Designing a minibinder against pyridoxamine 5'-phosphate oxidase

The target is pyridoxamine 5'-phosphate oxidase from Xanthomonadaceae.

Target sequence: MSTPSIDRAAHIEHLAELIHDVDVAMMTTIARDGRLVSRPLGTQEVEFDGDLWFATGRDSDKVAEITANPQVNVSYASTSKNSYLSVAGRASIVNDRAKIDELWSPAMKLFFPGGKDDPDLCLIRVEVDSAEYWDGPGSFFGKALYIALTAVTSDPASLSENERFEL

Starting binder sequence: MTLPEQFKALYRLNRQVMRLKSEAKKMGDSLDRAEKIALYNAMLEKIYLAMKAVKDEWYAQRGGTYEDALASGKLSPVFKQYEG

Modelled complex:
């Protein structure tokens, strides 16, 4: 049996692989009236360690919604790889200077003309609680890793191209 | 390629160079590391200028400016998808 820390590290590596080539994710939040609402967000190049990171405008509806209710879904789709990922987690709005420095590139000035100190710039941190994925043939490395990880479960169905797991 | 397609390709390229820079930062301190980081920073600046030019041209074709659309909250979905 795998230990929880080994299972977590393997899951993190697998999630990172699924996210790697998806430039735009869909984030779903809970609106004030209880509706689920979604919008696209640009994927950031930051090492995945169990948290997802996005840059957004402070005065946007998604920020107000996350502040009121932190439950979110983040979805990634790669039709070229036939690979899909659904992440359930808790979002928070943070001003982490070190994280801003890590993910900052000059291209972000197109959205935040004030640079790293733009008053509209804030980060969304999503702490991943669980994920489910559907893997296609183009994800060979991730599929091989998934098979190796699931071989310890005793559940033959866990070797399928679809799995849901907790982090 | 259309202007939106060019922008998408540049966004992907920016992410790739950011990844290379992140990997280079994990190297031990060396002249090679410093040269790689300097190269990637120069590339990121050029990518920014190219993305800006594509956005500026897209809005110019439609009789406006990116800056006015950004300030008014009326960015085209073509570009807003990266910022939500």
């Amino acid at each position: 049996m795998s230990t929880p820390s080994i299972d977590r590290a393997a899951h993190i590596e697998h999630l990172a692989e699924l996210i790697h080539d998806v430039d735009v994710a869909m984030m779903t939040t809970i609106a004030r009236d209880g509706r689920l609402v979604s919008r696209p967000l640009g994927t950031q190049e930051v090492e995945f360690d169990g948290d997802l990171w996005f840059a957004t405008g402070r005065d946007s509806d998604k920020v107000a919604e996350i502040t009121a209710n932190p439950q979110v879904n983040v979805s990634y789709a790669s039709t070229s790889k036939n690979s899909y990922l659904s992440v359930a987690g808790r979002a928070s709005i943070v001003n982490d200077r070190a994280k801003i420095d890590e993910l900052w590139s000059p291209a972000m000035k197109l959205f935040f003309p004030g640079g790293k100190d733009d008053p509209d710039l804030c980060l969304i941190r999503v702490e991943v609680d669980s994920a489910e994925y559907w893997d296609g043939p183009g994800s060979f490395f991730g599929k091989a890793l998934y098979i190796a990880l699931t071989a310890v479960t005793s559940d033959p169905a866990s070797l399928s191209e679809n799995e849901r797991f907790e982090l | 390629m259309t202007l939106p397609e060019q922008f998408k390709a540049l966004y992907r390229l920016n992410r790739q160079v950011m990844r290379l820079k992140s990997e280079a930062k994990k190297m031990g301190d060396s002249l090679d590391r410093a040269e790689k980081i300097a190269l990637y920073n120069a590339m990121l600046e050029k990518i920014y200028l190219a993305m800006k030019a594509v956005k500026d041209e897209w809005y110019a074709q439609r009789g406006g400016t990116y800056e006015d659309a950004l300030a008014s909250g009326k960015l085209s979905p073509v570009f807003k998808q990266y910022e939500g």

All structures and binding outcomes here are computed predictions, with no measured affinities behind them.

Problem 1. The starting design is the current lead. What does N14S, in the binder's first helix, do?

Solution. It is predicted to impair binding severely. N14 hydrogen-bonds to target S105, whereas the serine variant cannot be placed reliably on the target. Serine is also polar, but may be too short to make that bond.

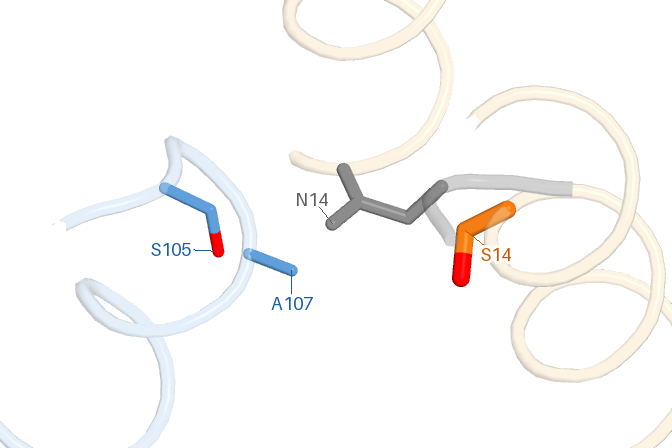
N14S near target S105 and A107, with the old side chain gray, the new one orange and target residues blue. Each close-up shows one of several predicted models, with close polar atoms joined by dashes; some don't hold up in repeat predictions, and the text doesn't count them.

Problem 2. How does M18L, one turn further along the helix, compare?

Solution. The modelled interface deteriorates. M18 rests against target E45, L103 and S105; leucine keeps E45 and S105 but loses L103. A shorter, branched side chain probably cannot reach as far as flexible methionine.

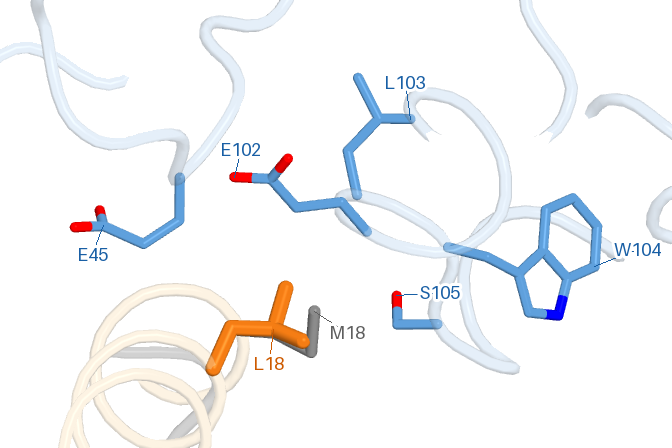
M18L with target E45 and E102 to S105.

Problem 3. What follows from Y66R in the binder's third helix?

Solution. Predicted binding is essentially unchanged. Y66 hydrogen-bonds to the backbone of target L110, while arginine makes no lasting contact. That bond appears dispensable, and the lead stays as it is.

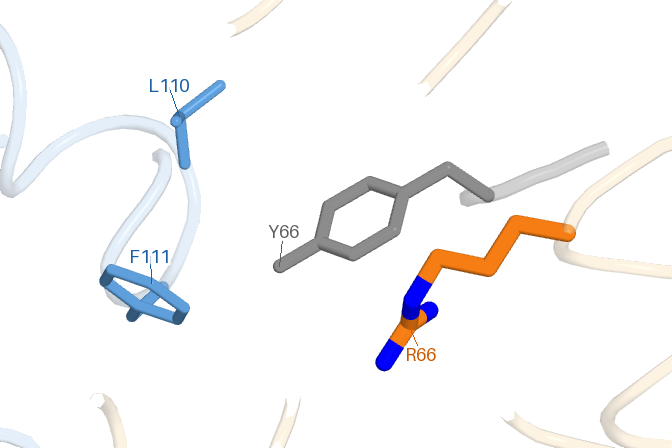
Y66R beside target L110 and F111.

Problem 4. What happens with M18K, which gives binder position 18 a positive charge?

Solution. This change is predicted to diminish binding sharply. Methionine's fit against target E45, L103 and S105 gives way to an uncertain binding arrangement. Lysine has the length, but its charged tip probably suits the partly nonpolar site poorly, even with an acid nearby.

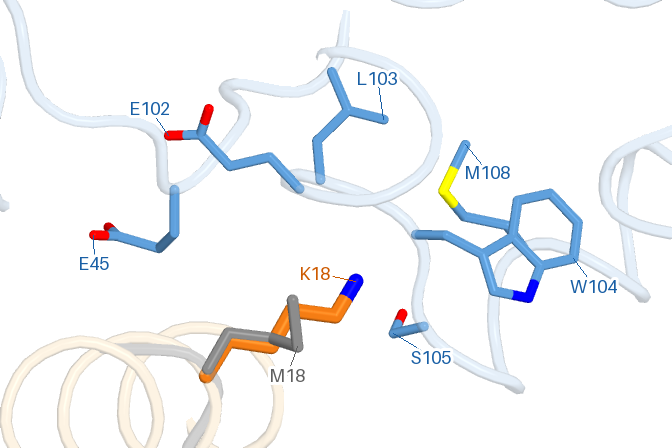
M18K overlaid on the earlier design's pose, with target E45, E102 to S105 and M108.

Problem 5. How does the binder respond to Y48D in its second helix?

Solution. The variant is far inferior by the score. Y48 lies across target P106, A107, K109 and L110, and with aspartate no dependable pose emerges. A small, charged group is unlikely to replace a broad ring on this mostly nonpolar face.

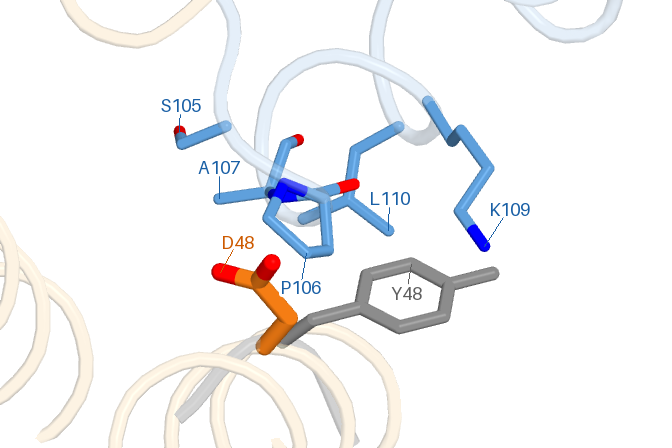
Y48D laid onto the earlier design's pose, with target S105, P106, A107, K109 and L110.

Problem 6. R33K exchanges one basic residue for another in the second helix. What is the effect?

Solution. The modelled interface improves. Neither side chain holds a contact with the target, although binder L75 now settles against target F111. The effect may be indirect, and the contacts do not show how it arises. The R33K design becomes the current lead.

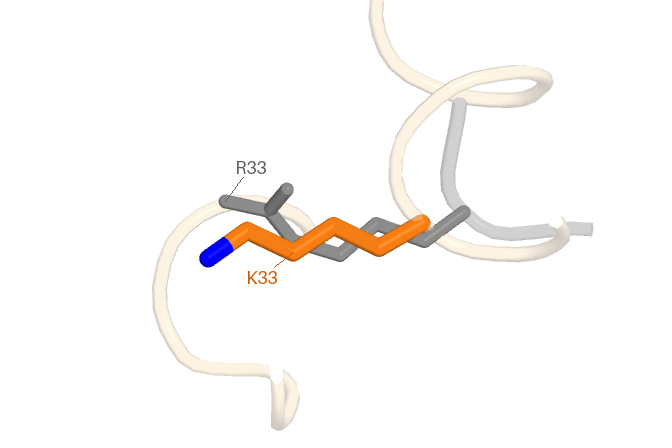
R33K, with no target residue near enough to draw.

Problem 7. How does N14L fare in this lead?

Solution. Predicted binding falls steeply. Where asparagine hydrogen-bonds to target S105, leucine leaves the binder without a well-defined position. Leucine is similar in size but has no polar group. Together with the serine result, this suggests that the site needs both reach and hydrogen bonding.

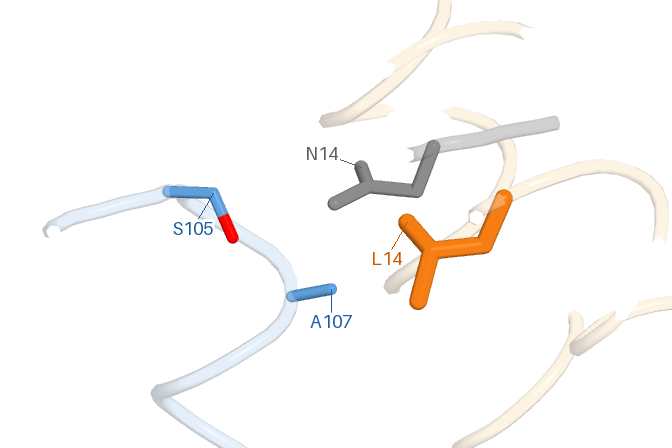
N14L near target S105 and A107.

Problem 8. What does L44F, in the binder's second helix, do?

Solution. The modelled interface deteriorates markedly. L44 sits against target P106, and phenylalanine touches S105 as well. Other contacts appear: binder F7 with target F111, binder E45 with target P106, and a salt bridge from binder R19 to target E45. However, binder R15, M18 and Y66 lose their packing against target T43, S105 and L110, respectively. The larger ring may push its neighbours out of better positions.

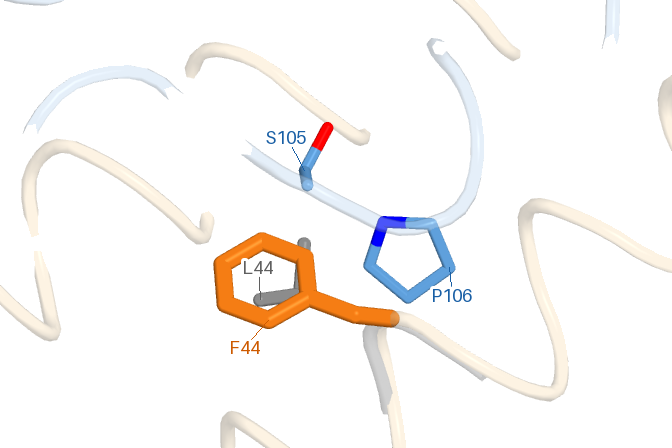
L44F with target S105 and P106.

Problem 9. R19E reverses a charge on the first helix. What results?

Solution. It is predicted to impair binding greatly. R19 lies against target H20 and E45, while the glutamate variant finds no convincing pose. Repulsion from target E45 is a likely cause.

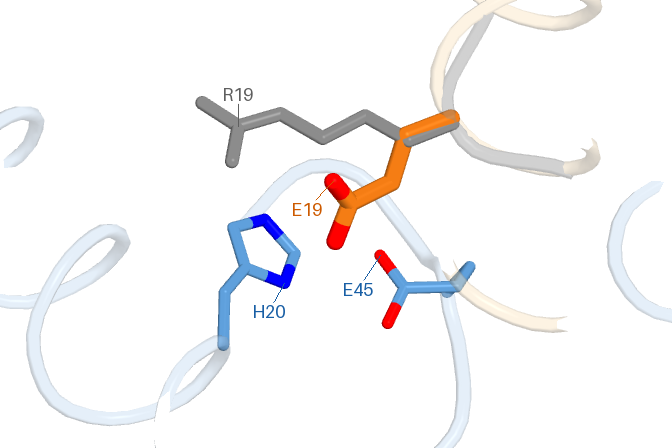
R19E superimposed on the earlier design's pose, with target H20 and E45.

Problem 10. How does E83D, in the binder's tail, compare with the current lead?

Solution. The two are about level by the score. Both acids touch target F111. Binder F7 gains contact with F111 and binder G84 forms a backbone hydrogen bond with target P40, while binder Y66, L70 and L75 lose packing against target L110, P113 and F111, respectively. These shifts may offset one another. The lead keeps E83.

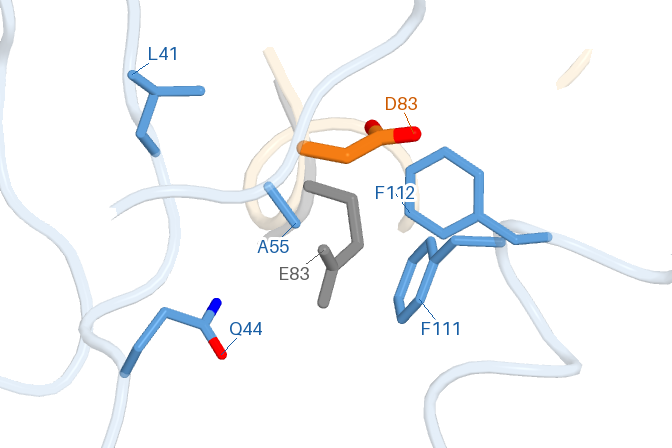
E83D among target L41, Q44, A55, F111 and F112.

Problem 11. Y11F removes a hydroxyl from the first helix. What follows?

Solution. The change is predicted to boost binding. Y11 rests on target D23 and G42 and hydrogen-bonds to the backbone of T43; phenylalanine keeps the packing without the bond. The ring seems to be what matters, and the hydroxyl may cost more to strip of water than its bond repays. Y11F joins R33K in the current lead.

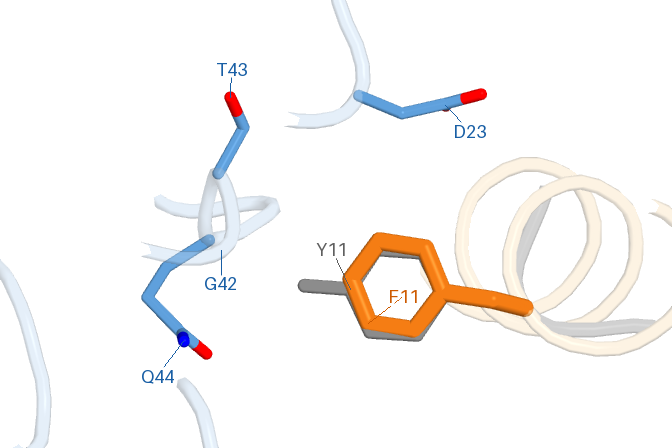
Y11F with target D23, G42, T43 and Q44.

Problem 12. What does E45M do in the binder's second helix?

Solution. The variant is much inferior by the score. Binder E45 only grazes target P106, yet with methionine the binder has no reliable placement. So faint a contact does not explain the loss, though the acid might offer a longer-range attraction to target K109.

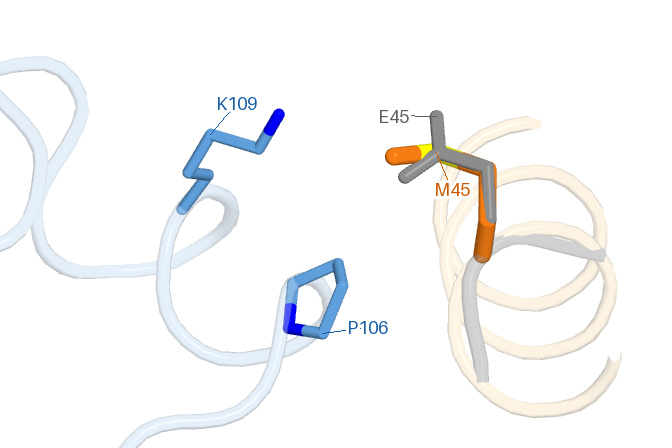
Binder change E45M laid onto the earlier design's pose, with target P106 and K109.

Problem 13. How does an aromatic ring at binder position 19, R19Y, perform?

Solution. It is predicted to diminish binding. In this lead R19 lies against target H20, whereas tyrosine lies against target E45. Binder R15 also loses its packing on target D23 and E45, and binder L70 parts from target F111. As with glutamate, removing the positive charge beside an acidic patch may be the cost.

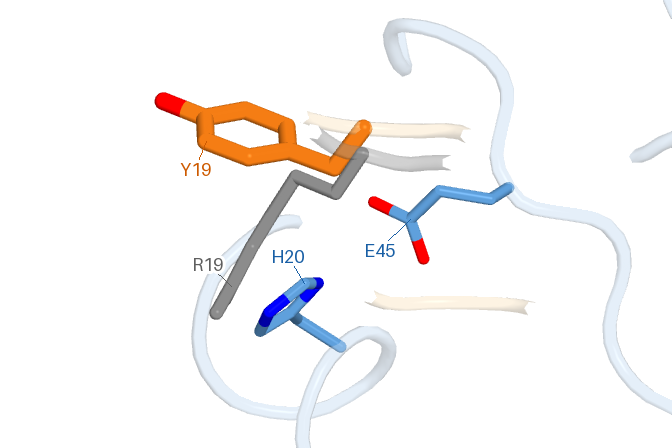
R19Y beside target H20 and E45.

Problem 14. What comes of D29P, in the loop after the first helix?

Solution. The modelled interface is neither better nor worse. Neither residue keeps a contact with the target. In the binder's far end, the backbone hydrogen bond with target G42 passes from Y82 to Q81. The loop seems to tolerate proline, but the change is not kept.

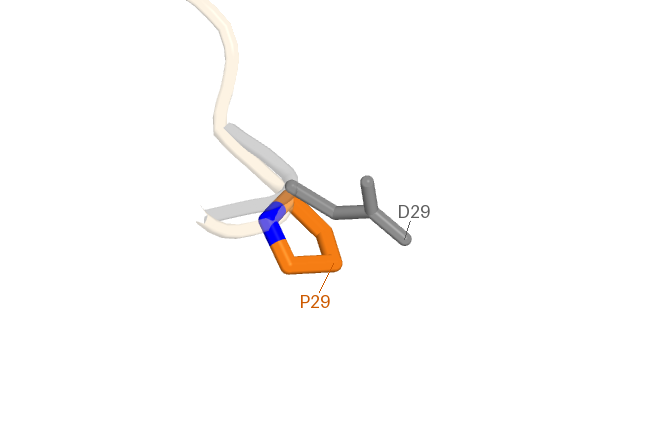
D29P, with no target residue within drawing range.

Problem 15. N41D adds a negative charge to the binder's second helix. What is the result?

Solution. Predicted binding holds about steady. Neither asparagine nor aspartate engages the target consistently. Binder R15 loses its packing against target D23, apparently at little cost. The lead retains N41.

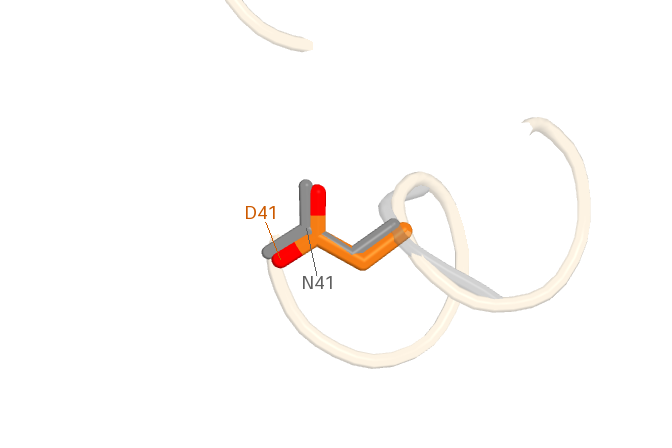
Binder change N41D, with no target residue close enough to show.

Problem 16. What does N14S do now that the lead carries R33K and Y11F?

Solution. Once again the modelled interface deteriorates severely. Asparagine's hydrogen bond to target S105 is gone, and the serine variant has no trustworthy pose. The need for asparagine seems to persist in the new background.

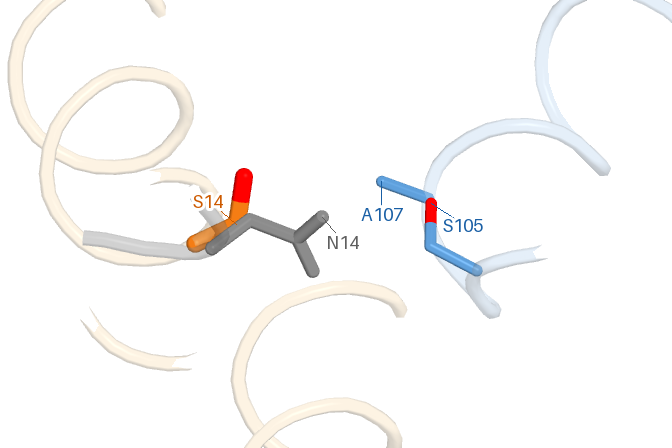
N14S in the updated binder, near target S105 and A107.

Problem 17. How does K55I, in the binder's second helix, compare?

Solution. It is superior by the score. Lysine and isoleucine both lie against target L110, but a branched hydrocarbon is plausibly the better partner for leucine. The binder's tail also shifts: Q81 and E83 replace Y82 in backbone hydrogen bonding with target G42, and G84 bonds through its backbone to target Q44. Meanwhile, binder R15 and L70 lose packing on target D23 and F111, respectively. The gain could come from the local fit, the tail or both. K55I is carried into the current lead.

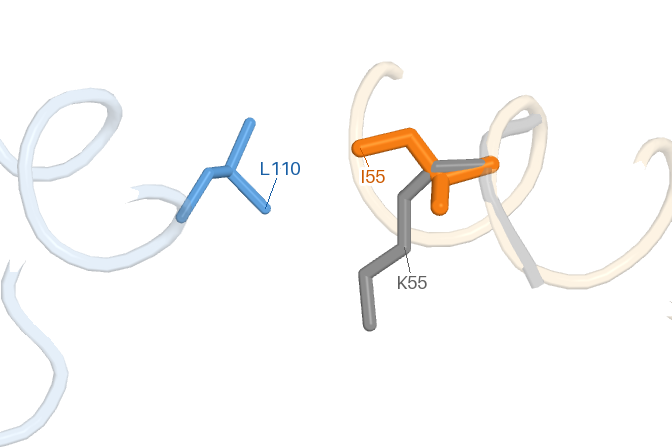
K55I against target L110.

Problem 18. What happens with R19K, which keeps the positive charge at binder position 19?

Solution. Predicted binding barely moves. In this lead R19 touches target E45 and forms a salt bridge with it; lysine touches target H20 and E45 without that bridge. Set beside glutamate and tyrosine, this suggests that positive charge matters more here than one particular ion pair. R19 stays.

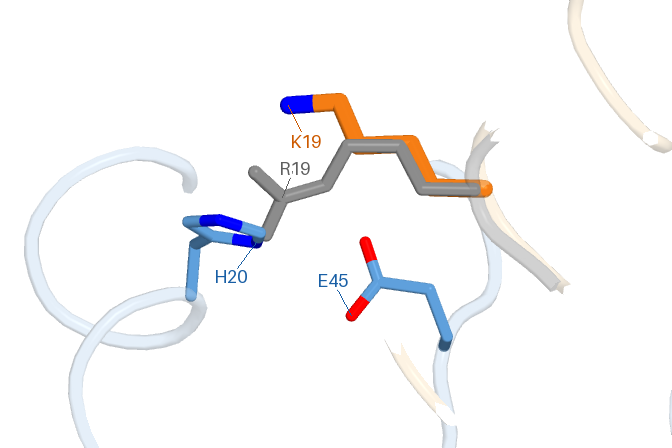
R19K with target H20 and E45.

The best design overall carries R33K, Y11F and K55I, and is far superior to the start by the score, with a confidently predicted interface.

Final binder sequence: MTLPEQFKALFRLNRQVMRLKSEAKKMGDSLDKAEKIALYNAMLEKIYLAMKAVIDEWYAQRGGTYEDALASGKLSPVFKQYEG

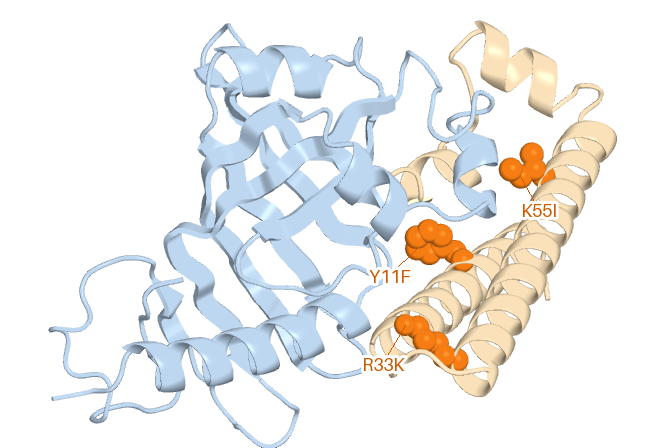
The whole final complex, with the target pale blue, the binder pale orange and the side chains that differ from the start as orange spheres.

Along the binder's first helix, the predictions favor phenylalanine at 11 against target D23 and G42, asparagine at 14 to bond with target S105, and methionine at 18 to reach target L103. They also favor arginine or lysine at 19, near target E45. Binder R12, R15 and K26 form further salt bridges with the acidic patch of target D23, E45 and E47, although these positions were never varied.

On the second helix, the predictions favor largely nonpolar cover for the target's P106 to L110 stretch: leucine at 44, tyrosine at 48 and isoleucine at 55, accompanied by the untested M51. Glutamate at binder 45 and lysine at 33 are also preferred, for reasons the contacts leave open. The binder's tail adds backbone hydrogen bonds to target G42, Q44 and A55, while binder positions 29, 41, 66 and 83 each tolerated the one substitution tried.

The predictions argue against shortening the side chain or removing its polarity at binder position 14, branching or charge at 18, an acid or a ring at 19, a bulky ring at 44, methionine at 45 and a small acid at 48.